Designing a minibinder for bacterial thiamine-phosphate synthase

The starting design is a 63-residue minibinder that lays two helices against a largely helical patch of its target, a bacterial thiamine-phosphate synthase. Nothing here is measured in a laboratory: the structures are predicted, and each effect is judged by the score a model gives the interface.

Target sequence: MTGRAGTVGAGWRDPARLQQALKLYVVTDERPDGEALLPIVERAIAGGATAVQLRRKQELGRRFVELGRALRELTRRAGVLFFINDRVDVAAIVDADGVHVGQDDISCRDARRLLGPEKVIGVSAETVEEAVAAELDGADYLGVGAVYPTQSKPDAGFTGLDGLTEIVRSVRIPVVAIGGIGLANAGEPMRCGASGIAVVSAVMSAPDPEAAARALRSRVDAERS

Starting binder: SDDDDEEIARLIDRAIRLLERRERAEESGDEEEADRARRANIAVLLRLARRRAERERRRRARQ

Modelled complex:
């Protein structure tokens, strides 16, 4: 049994610990029955997911909180990082490990004020300018994409591998690559210096999410060796 | 302590109620009510963050 990255007692905001926890970052998809996410996420964790983000653009109110609580319990038991997308209020309510926000959402500084000093805040960035600004605003990590063309988020900007490389070189905080990533291309973002990859359909829509997560994790681990 | 856990639980319950209040106001198009609920919830969330940080500090001090 290998020891954990980072020092004993270090919080999730410790850079070494965070970098290890971002290796395989699974973002949930937009399926109508949110409860159907739970068994899929459980399989993804069994396969080696190190972080999970609940992303529900259509879910509001108590139902979002209930789903978030269920995922919080699942991820807490497994020692897996848990994020809520956009909804700082839900993240606070369910005691997620942090929040991930975009350029049009609450600022990193304001999210920090609402969540306190212990929570992890990730920020989406598509350009060097956005990445540097987010780091200065106190982000703990960046989600950078889209790295490859993707149908999952049609209005998302395009960063590409060259943009990813430029961003990694421009900041000191960990970068998670996202957008069009699956098993066939997972190694490329890692070679650009990303700390990890974020995937949606490659795991959430896989016939066997556990096997899919395991294959992706093995590829990520191979590039980090 | 048990007192920390009880206050945190009360703050969480209030935050959920304010989230629901905001949601109802948004669904009915009542922007003023939605804004009132939002501001009240910001205050609750700030207090929640402080109480959680205090509880964590006390837990570490016992170890």
């Amino acid at each position: 049994m290998t020891g954990r990255a980072g020092t004993v007692g270090a919080g999730w905001r410790d850079p070494a610990r965070l970098q290890q926890a971002l290796k395989l970052y699974v973002v949930t998809d937009e399926r109508p029955d949110g409860e159907a996410l739970l068994p899929i996420v459980e399989r993804a964790i069994a396969g080696g997911a190190t972080a999970v983000q609940l992303r529900r653009k259509q879910e509001l109110g108590r139902r979002f909180v209930e789903l978030g609580r269920a995922l919080r319990e699942l991820t807490r038991r497994a020692g897996v990082l848990f994020f809520i997308n956009d909804r700082v209020d839900v993240a606070a309510i369910v005691d997620a490990d942090g929040v991930h926000v975009g350029q049009d959402d609450i600022s990193c500084r304001d999210a920090r004020r609402l969540l306190g000093p212990e929570k992890v805040i990730g920020v989406s960035a598509e350009t060097v300018e956005e990445a540097v600004a987010a780091e200065l605003d106190g982000a703990d990590y960046l989600g950078v994409g889209a790295v490859y063309p993707t149908q999952s988020k049609p209005d998302a900007g395009f960063t590409g591998l060259d943009g990813l490389t430029e961003i990694v070189r421009s900041v000191r905080i960990p970068v998670v690559a996202i957008g069009g990533i699956g098993l066939a291309n997972a190694g490329e973002p890692m070679r650009c210096g990303a700390s990890g990859i974020a995937v949606v359909s490659a795991v959430m829509s896989a016939p066997d999410p556990e096997a899919a997560a395991r294959a992706l994790r093995s590829r990520v681990d191979a590039e980090r060796s | 302590s048990d007192d920390d856990d009880e206050e945190i639980a009360r703050l969480i319950d209030r935050a959920i109620r304010l989230l629901e209040r905001r949601e109802r106001a948004e669904e009915s198009g009542d922007e003023e009510e939605a804004d009132r609920a939002r501001r009240a919830n910001i205050a609750v969330l700030l207090r929640l963050a402080r109480r959680r940080a205090e509880r964590e500090r006390r837990r570490r001090a016992r170890q």

On the binder's first helix, Ala15 rests on the target's Ile93, Ile16 on Val65 and Ile93, and Leu19 on Gly61. Binder Glu20 forms a salt bridge with target Arg62, while binder Glu23 lies against Leu60 and hydrogen-bonds to the Gly61 backbone. On the second helix, Leu45 meets the target's Asp89, Leu46 its Arg113 and Leu114, and Ala49 its Leu115. Binder Arg52 pairs with target Asp95 and hydrogen-bonds to the Ala92 backbone, and binder Arg60 pairs with target Glu118.

Each candidate carries mutations in the binder and is compared with the template, meaning the best design so far.

1. What does p.Leu19Ser/p.Ala49Ser/p.Arg60Lys do to the starting design? It is inferior by the score. Two nonpolar side chains, facing the target's Gly61 and Leu115, become small polar ones, and the partner of target Glu118 keeps its charge but changes shape. Lost hydrophobic packing is a plausible cause, but the model cannot place this candidate reliably, and the three mutations cannot be separated.

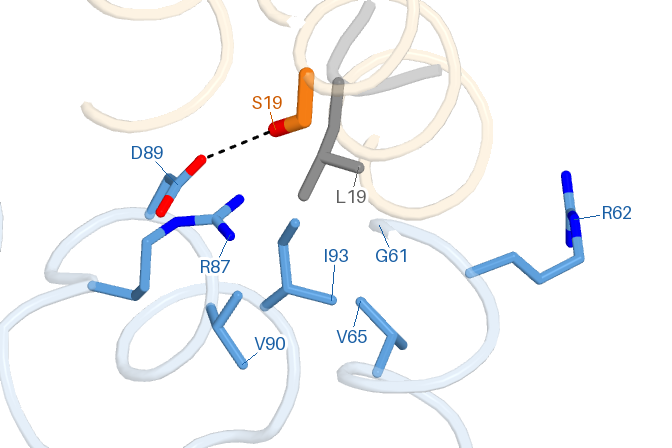
Binder p.Leu19Ser near target Gly61, Val65 and Val90, with the old side chain gray, the new one orange and target residues blue. The close-ups each come from a single predicted structure, whose polar contacts are dashed; the description keeps to bonds found in a majority of the models.

2. How does p.Ala43Glu fare? The score is essentially unchanged, so the template stays. Neither side chain at this second-helix position makes lasting contact with the target, which probably explains why the added charge is tolerated.

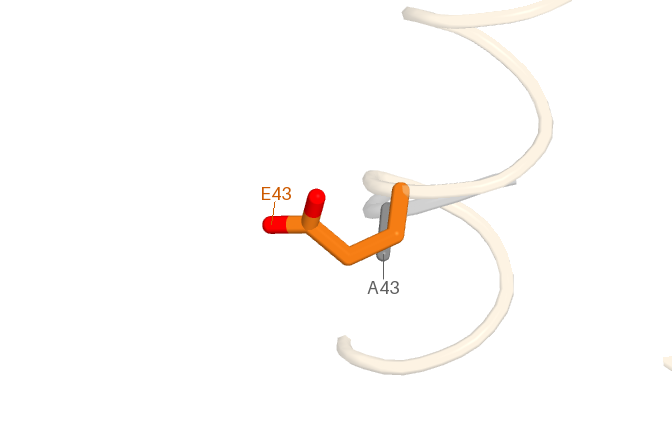
Binder p.Ala43Glu, with no target residue close enough to be drawn.

3. What comes of p.Leu45Tyr/p.Arg52Ile/p.Arg60His? The combination is expected to hurt badly. It removes the arginines that pair with the target's Asp95 and Glu118 and puts a larger ring where leucine meets Asp89. Isoleucine can supply neither the charge nor the side-chain hydrogen bond of Arg52. No dependable binding pose emerges, so any of these changes could be responsible.

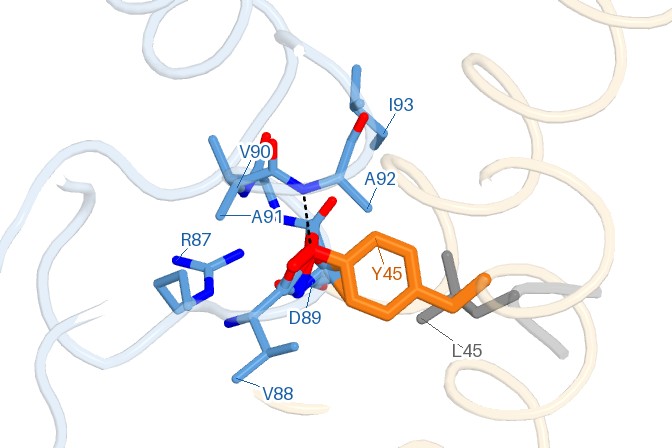
Binder p.Leu45Tyr near target Asp89, Ala92 and Ile93.

4. Where does p.Ile16Leu/p.Ser28Ala/p.Ala49Asn stand? It is superior by the score and becomes the template. Leu16 keeps the contact with target Val65 but lets go of Ile93. Asn49 only brushes the target's Arg113 to Gly116 stretch, where alanine sat against Leu115, and position 28 stays clear of the target. Binder Arg22 gains a salt bridge with target Asp89, though it also approaches the like charge of Arg87. This candidate alone cannot show which mutation matters.

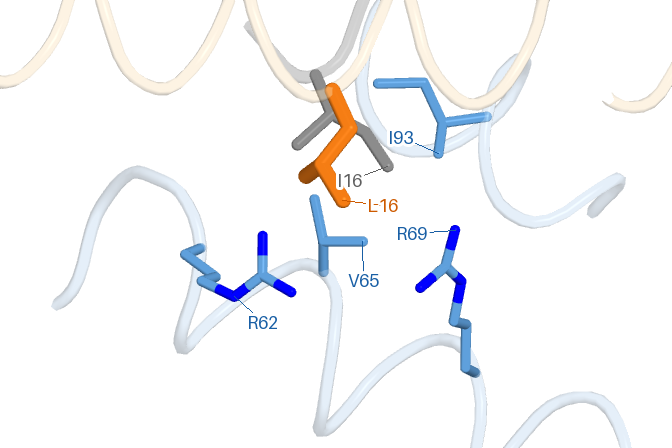
Binder p.Ile16Leu beside target Arg62, Val65, Arg69 and Ile93.

5. What is the effect of p.Ala15Glu? This mutation is expected to hurt. Glutamate lies against target Ile93 as alanine does, and the likely cost is holding a charge against a hydrophobic side chain. Binder Leu48 gains contact with target Ala92, and binder Arg60 trades target Val8 for a salt bridge with Glu118, but these shifts do not compensate.

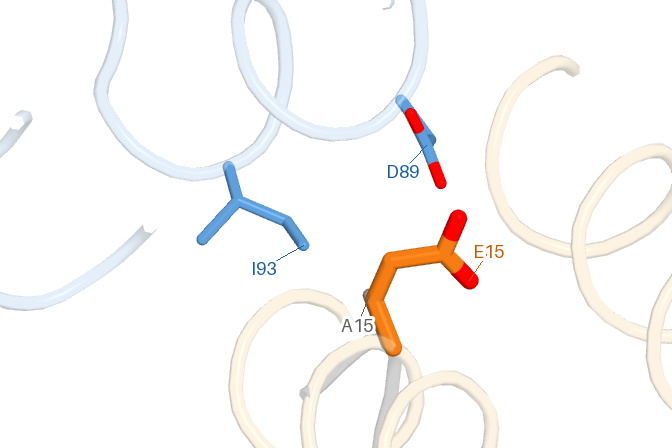
Binder p.Ala15Glu beside target Asp89 and Ile93.

6. And p.Ala15Leu, at the same position? It scores about level with the template and is not adopted. Leucine keeps the contact with target Ile93, while binder Arg22 loses its salt bridge with Asp89 and binder Arg60 leaves Val8. The site appears to accept a larger nonpolar group without rewarding it, suggesting that glutamate's problem is charge more than size.

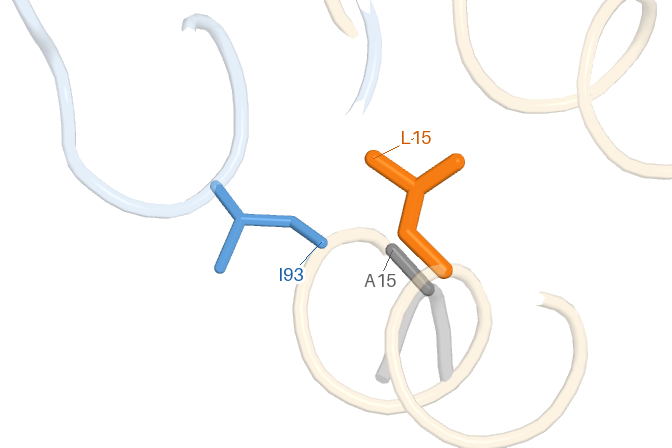
Binder p.Ala15Leu beside target Ile93.

7. How does p.Leu16Met/p.Glu23Gln/p.Arg52Gln compare? By the score it is far inferior. Met16 reaches target Arg62 and Ile93 as well as Val65, and position 23 grazes the same target residues as before. Gln52 still lies on target Asp95 but loses both the salt bridge and the hydrogen bond to Ala92, making it a likely suspect, though not an isolated one. Binder Glu20 also stops packing against target Arg62. New links from binder Asn49 to the Leu115 backbone and binder Arg57 to Glu118 do not make up the difference.

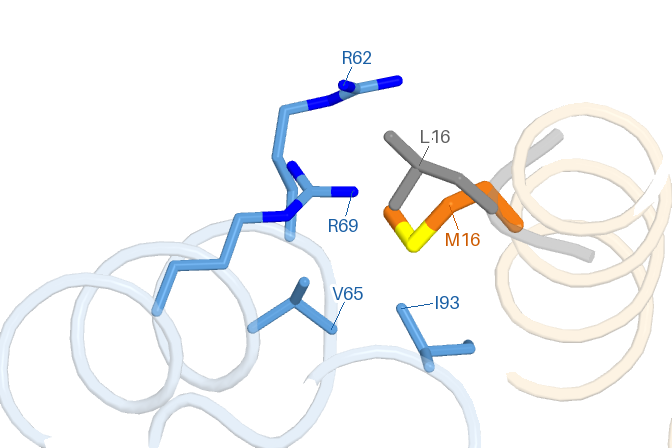
Binder p.Leu16Met beside target Arg62, Val65, Arg69 and Ile93.

8. What happens with p.Ile12Ala? It is expected to help greatly, and this candidate is the new template. Both isoleucine and alanine make only glancing contact with the target's Arg69 and Ile93, so the contacts do not explain the gain. Alanine favors helices more than branched isoleucine does, and its smaller size may let the first helix settle more comfortably, but both ideas are inferences.

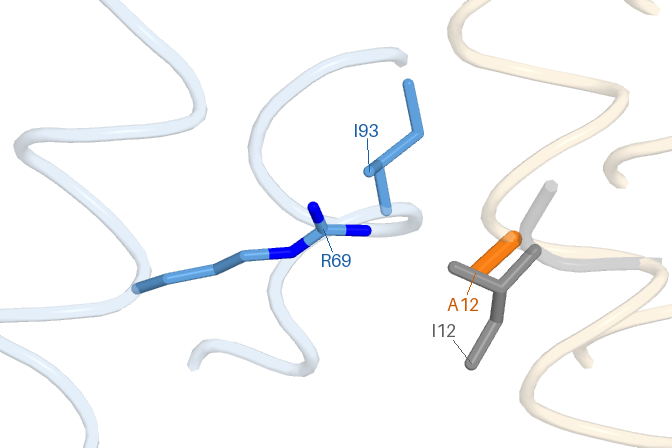
Binder p.Ile12Ala near target Arg69 and Ile93.

9. What does p.Leu16Ile, which restores the original residue, do? The result is inferior by the score. In this template Leu16 lies on target Arg62 and Val65. Isoleucine keeps both and adds Ile93, yet binder Leu19 loses its packing on Gly61, and binder Glu20 its packing on Arg62. Branching close to the backbone may disturb how the neighboring turn sits. This single mutation shows that leucine is preferred here, despite touching fewer target residues.

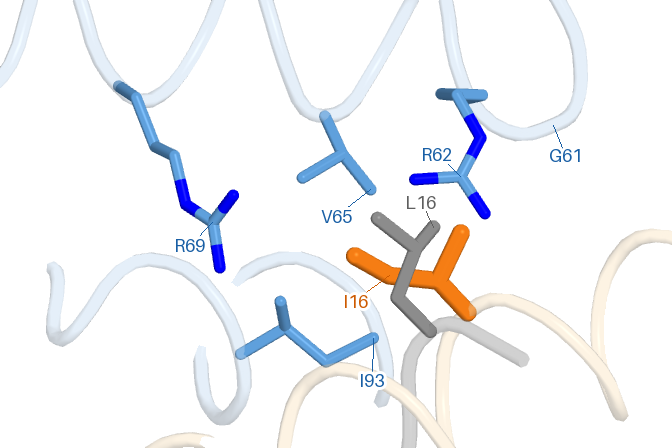
Binder p.Leu16Ile beside target Gly61, Arg62, Val65 and Ile93.

10. How does p.Glu6Arg/p.Leu19Tyr/p.Asn41Lys turn out? Together these mutations are expected to hurt. Tyr19 hydrogen-bonds to the target's Gly61 backbone and extends leucine's contact to Val65, Arg87, Asp89 and Val90. Lys41 turns a faint touch on target Asp89 into a salt bridge, binder Arg60 pairs with Glu118, and position 6 stays out of contact. These added contacts offer no explanation for the decline, and no single mutation can be blamed.

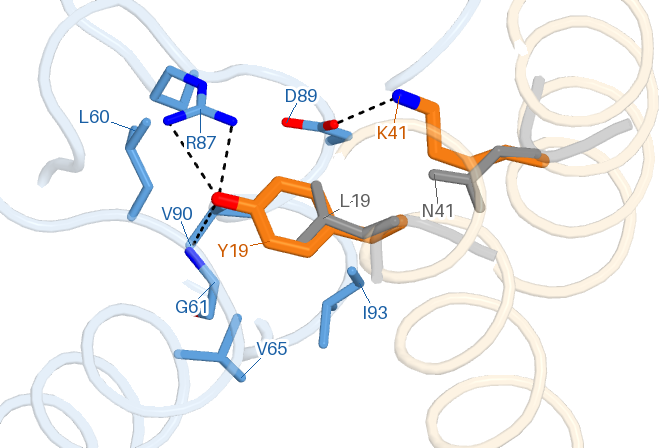
Binder p.Leu19Tyr and p.Asn41Lys near target Gly61, Val65, Arg87, Asp89 and Val90.

11. What about p.Leu16Gln? The score marks it as inferior. Glutamine keeps target Val65, exchanges Arg62 for Ile93 and hydrogen-bonds to Arg69, which also gains a salt bridge with binder Asp13. Across the interface, binder Ile42 leaves Leu114 and binder Arg52 loses a hydrogen bond to the Ile93 backbone. A polar amide probably suits Val65 less well than leucine does. Since isoleucine also falls short, shape seems to matter alongside hydrophobicity.

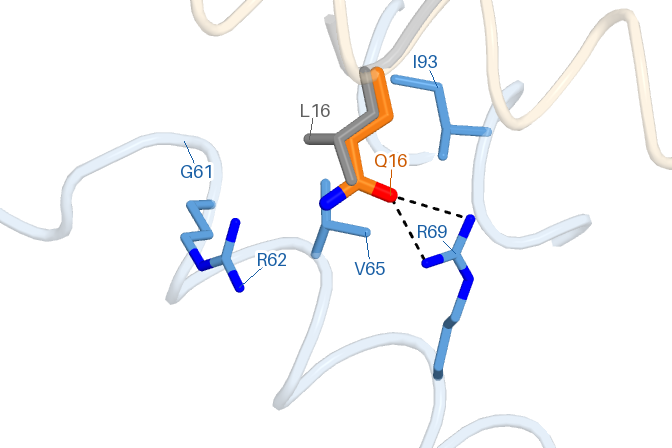
Binder p.Leu16Gln beside target Arg62, Val65, Arg69 and Ile93.

12. What follows from p.Asp2Glu/p.Arg22Thr/p.Glu56Ala? There is no appreciable change in the score, and the template is kept. Thr22 gives up arginine's salt bridge with target Asp89 but also escapes the positive charge of Arg87, so the two effects may cancel. Position 2 remains away from the target, and Ala56 only skims Glu118.

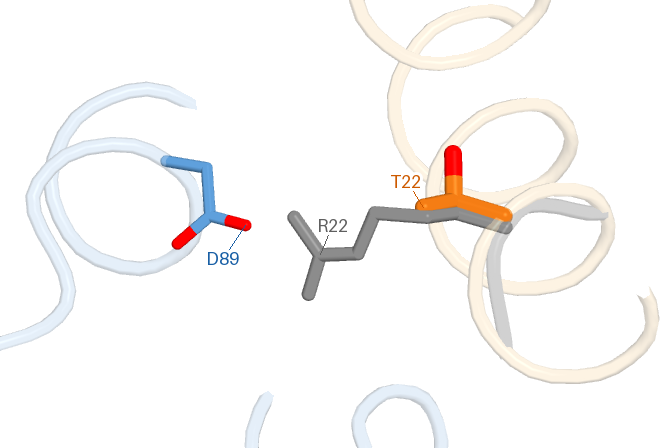
Binder p.Arg22Thr near target Asp89.

13. How is p.Ala15Arg judged? It is expected to hurt severely. A long, charged side chain replaces the methyl group resting on target Ile93, and the model no longer finds a convincing pose. With glutamate also unfavorable and leucine neutral, the simplest reading is that this site wants a nonpolar residue. Arginine's length may add to the penalty.

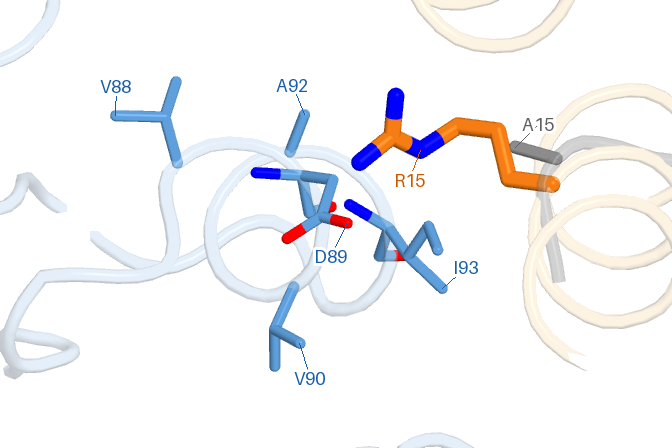
Binder p.Ala15Arg, overlaid on the template's pose, near target Asp89, Ala92 and Ile93.

14. What does p.Leu16Ile/p.Leu19Gln/p.Leu46Phe bring? This candidate is much inferior by the score. It alters three leucines, which lie on target Arg62 and Val65, on Gly61, and on Leu114, respectively. Ile16 is already unfavorable alone, and a polar residue at 19 or a rigid ring at 46 may add to the cost. The placement is too uncertain to reveal new contacts.

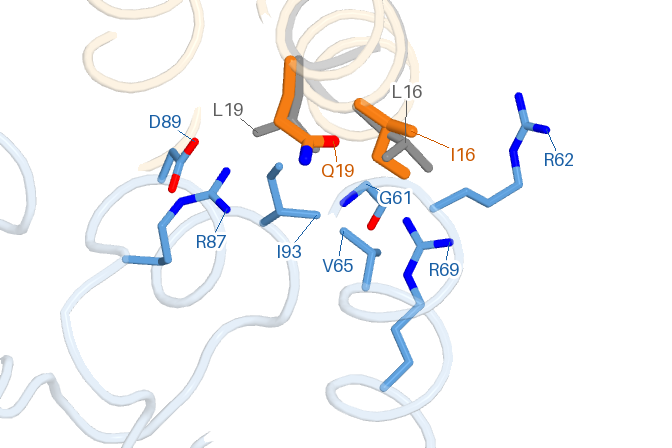
Binder p.Leu16Ile and p.Leu19Gln near target Gly61, Arg62, Val65 and Ile93.

15. How does p.Glu20Trp/p.Glu56Arg/p.Arg60Tyr perform? The set is expected to hurt substantially. Trp20 lies against target Arg62 but cannot keep glutamate's salt bridge, and binder Leu16 shifts from Arg62 to Ile93. Arg56 gains a salt bridge with target Glu118, while Tyr60 swaps light contact with Gly9 and Glu118 for a hydrogen bond to target Arg4. The charge pair lost at position 20 may outweigh these gains, although it is not tested alone.

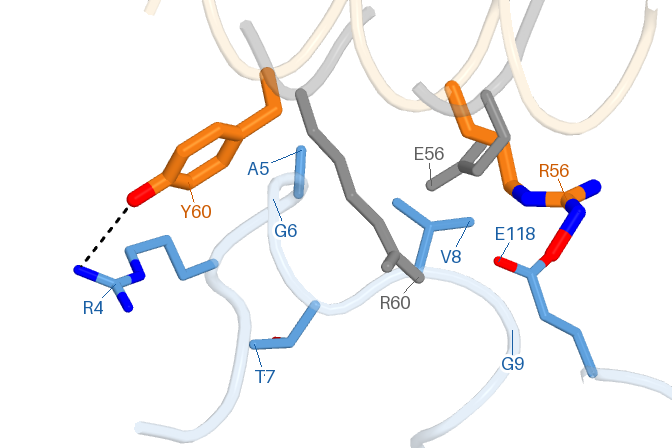
Binder p.Arg60Tyr and p.Glu56Arg near target Arg4, Gly9 and Glu118.

16. What is the outcome of p.Ala15Trp/p.Asn41Tyr/p.Arg52His? The score rates it far inferior. Bulky rings now occupy the positions facing target Ile93 and Asp89. Histidine, shorter than arginine and mostly uncharged, is unlikely to keep the salt bridge with target Asp95 or the bonds to the Ala92 and Ile93 backbone. Without a trustworthy pose, both crowding and lost pairing remain possible causes.

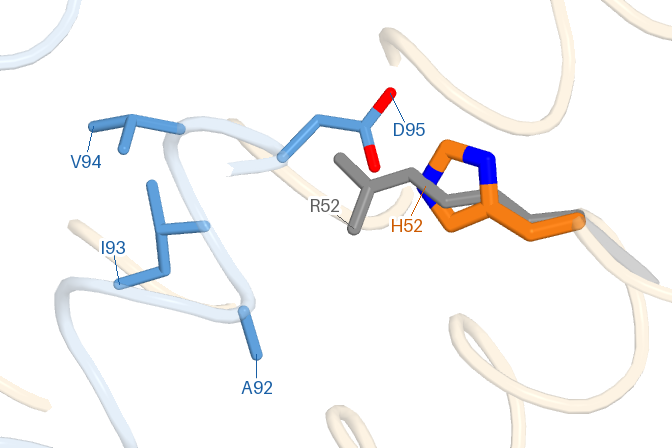
Binder p.Arg52His, overlaid on the template's pose, near target Ala92, Ile93 and Asp95.

17. Where does p.Leu16Ile/p.Leu45Ala/p.Arg52Lys land? It is far inferior to the template by the score. The binder shifts: Ile16 keeps target Arg62 and Val65, but Ala45 meets Ala92 and Ile93 instead of Asp89. Binder Leu19 gains Val90, and binder Glu20 stops packing on Arg62. Lys52 loses arginine's links to the target and sits near the like charge of Arg69. Positive charge alone may not replace arginine's multiple hydrogen bonds, though the other mutations cloud that inference.

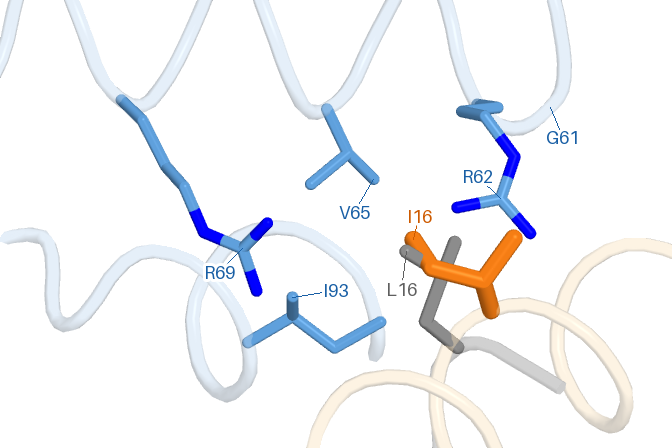
Binder p.Leu16Ile near target Gly61, Arg62, Val65 and Arg69.

18. What does p.Asn41Lys/p.Arg51Ala/p.Arg62Ala do? These mutations are expected to help, and all three enter the template. Lys41 packs against target Asp89 and forms a salt bridge where asparagine hardly reaches. Binder positions 51 and 62 have no stable target contact before or after. Binder Arg60 pairs with target Glu118, while binder Arg52 loses its bond to the Ile93 backbone. Lys41 is a plausible contributor, but it also appears in the inferior candidate 10 and is never tested alone.

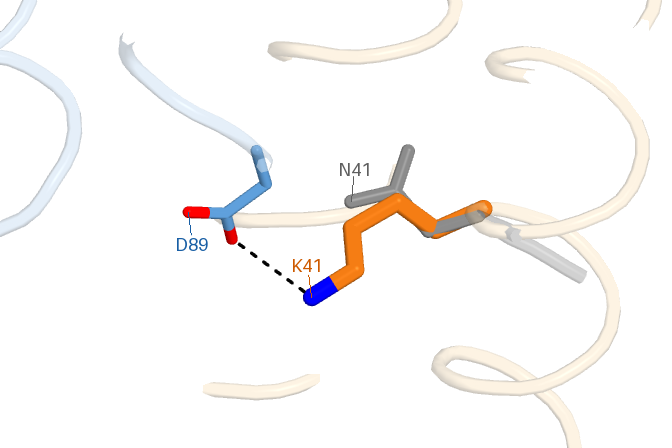
Binder p.Asn41Lys beside target Asp89.

Candidate 18 is the best design overall, far superior to the start by the score and with a confidently predicted interface. It carries p.Ile12Ala/p.Ile16Leu/p.Ser28Ala/p.Asn41Lys/p.Ala49Asn/p.Arg51Ala/p.Arg62Ala.

Final binder: SDDDDEEIARLADRALRLLERRERAEEAGDEEEADRARRAKIAVLLRLNRARAERERRRRAAQ

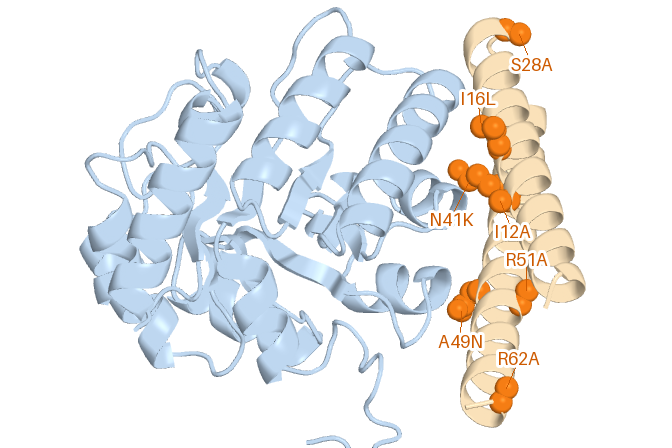
The final complex, with the target pale blue, the binder pale orange and side chains that differ from the start as orange spheres.

What, then, does this target want? On the binder's first helix, the predictions favor alanine over isoleucine at 12, an uncharged alanine or leucine at 15 against target Ile93, and leucine at 16 against target Arg62 and Val65. These preferences rest on single mutations. Less directly, they support keeping Leu19 on target Gly61 and Glu20 paired with target Arg62, with Glu23 bonded to the Gly61 backbone.

On the second helix, the favored design places Leu45 on target Asp89 and Leu46 on Arg113 and Leu114. Its Lys41, Arg52 and Arg60 meet the target's acidic Asp89, Asp95 and Glu118. Arg52 looks especially worth keeping, since every candidate replacing it is far inferior, although each carries other mutations.

The predictions argue against charge at binder position 15, isoleucine or glutamine at 16 and, more tentatively, aromatic rings at the interface. They also caution against adding contacts for their own sake, because a side chain that reaches more of this target does not reliably make a better design.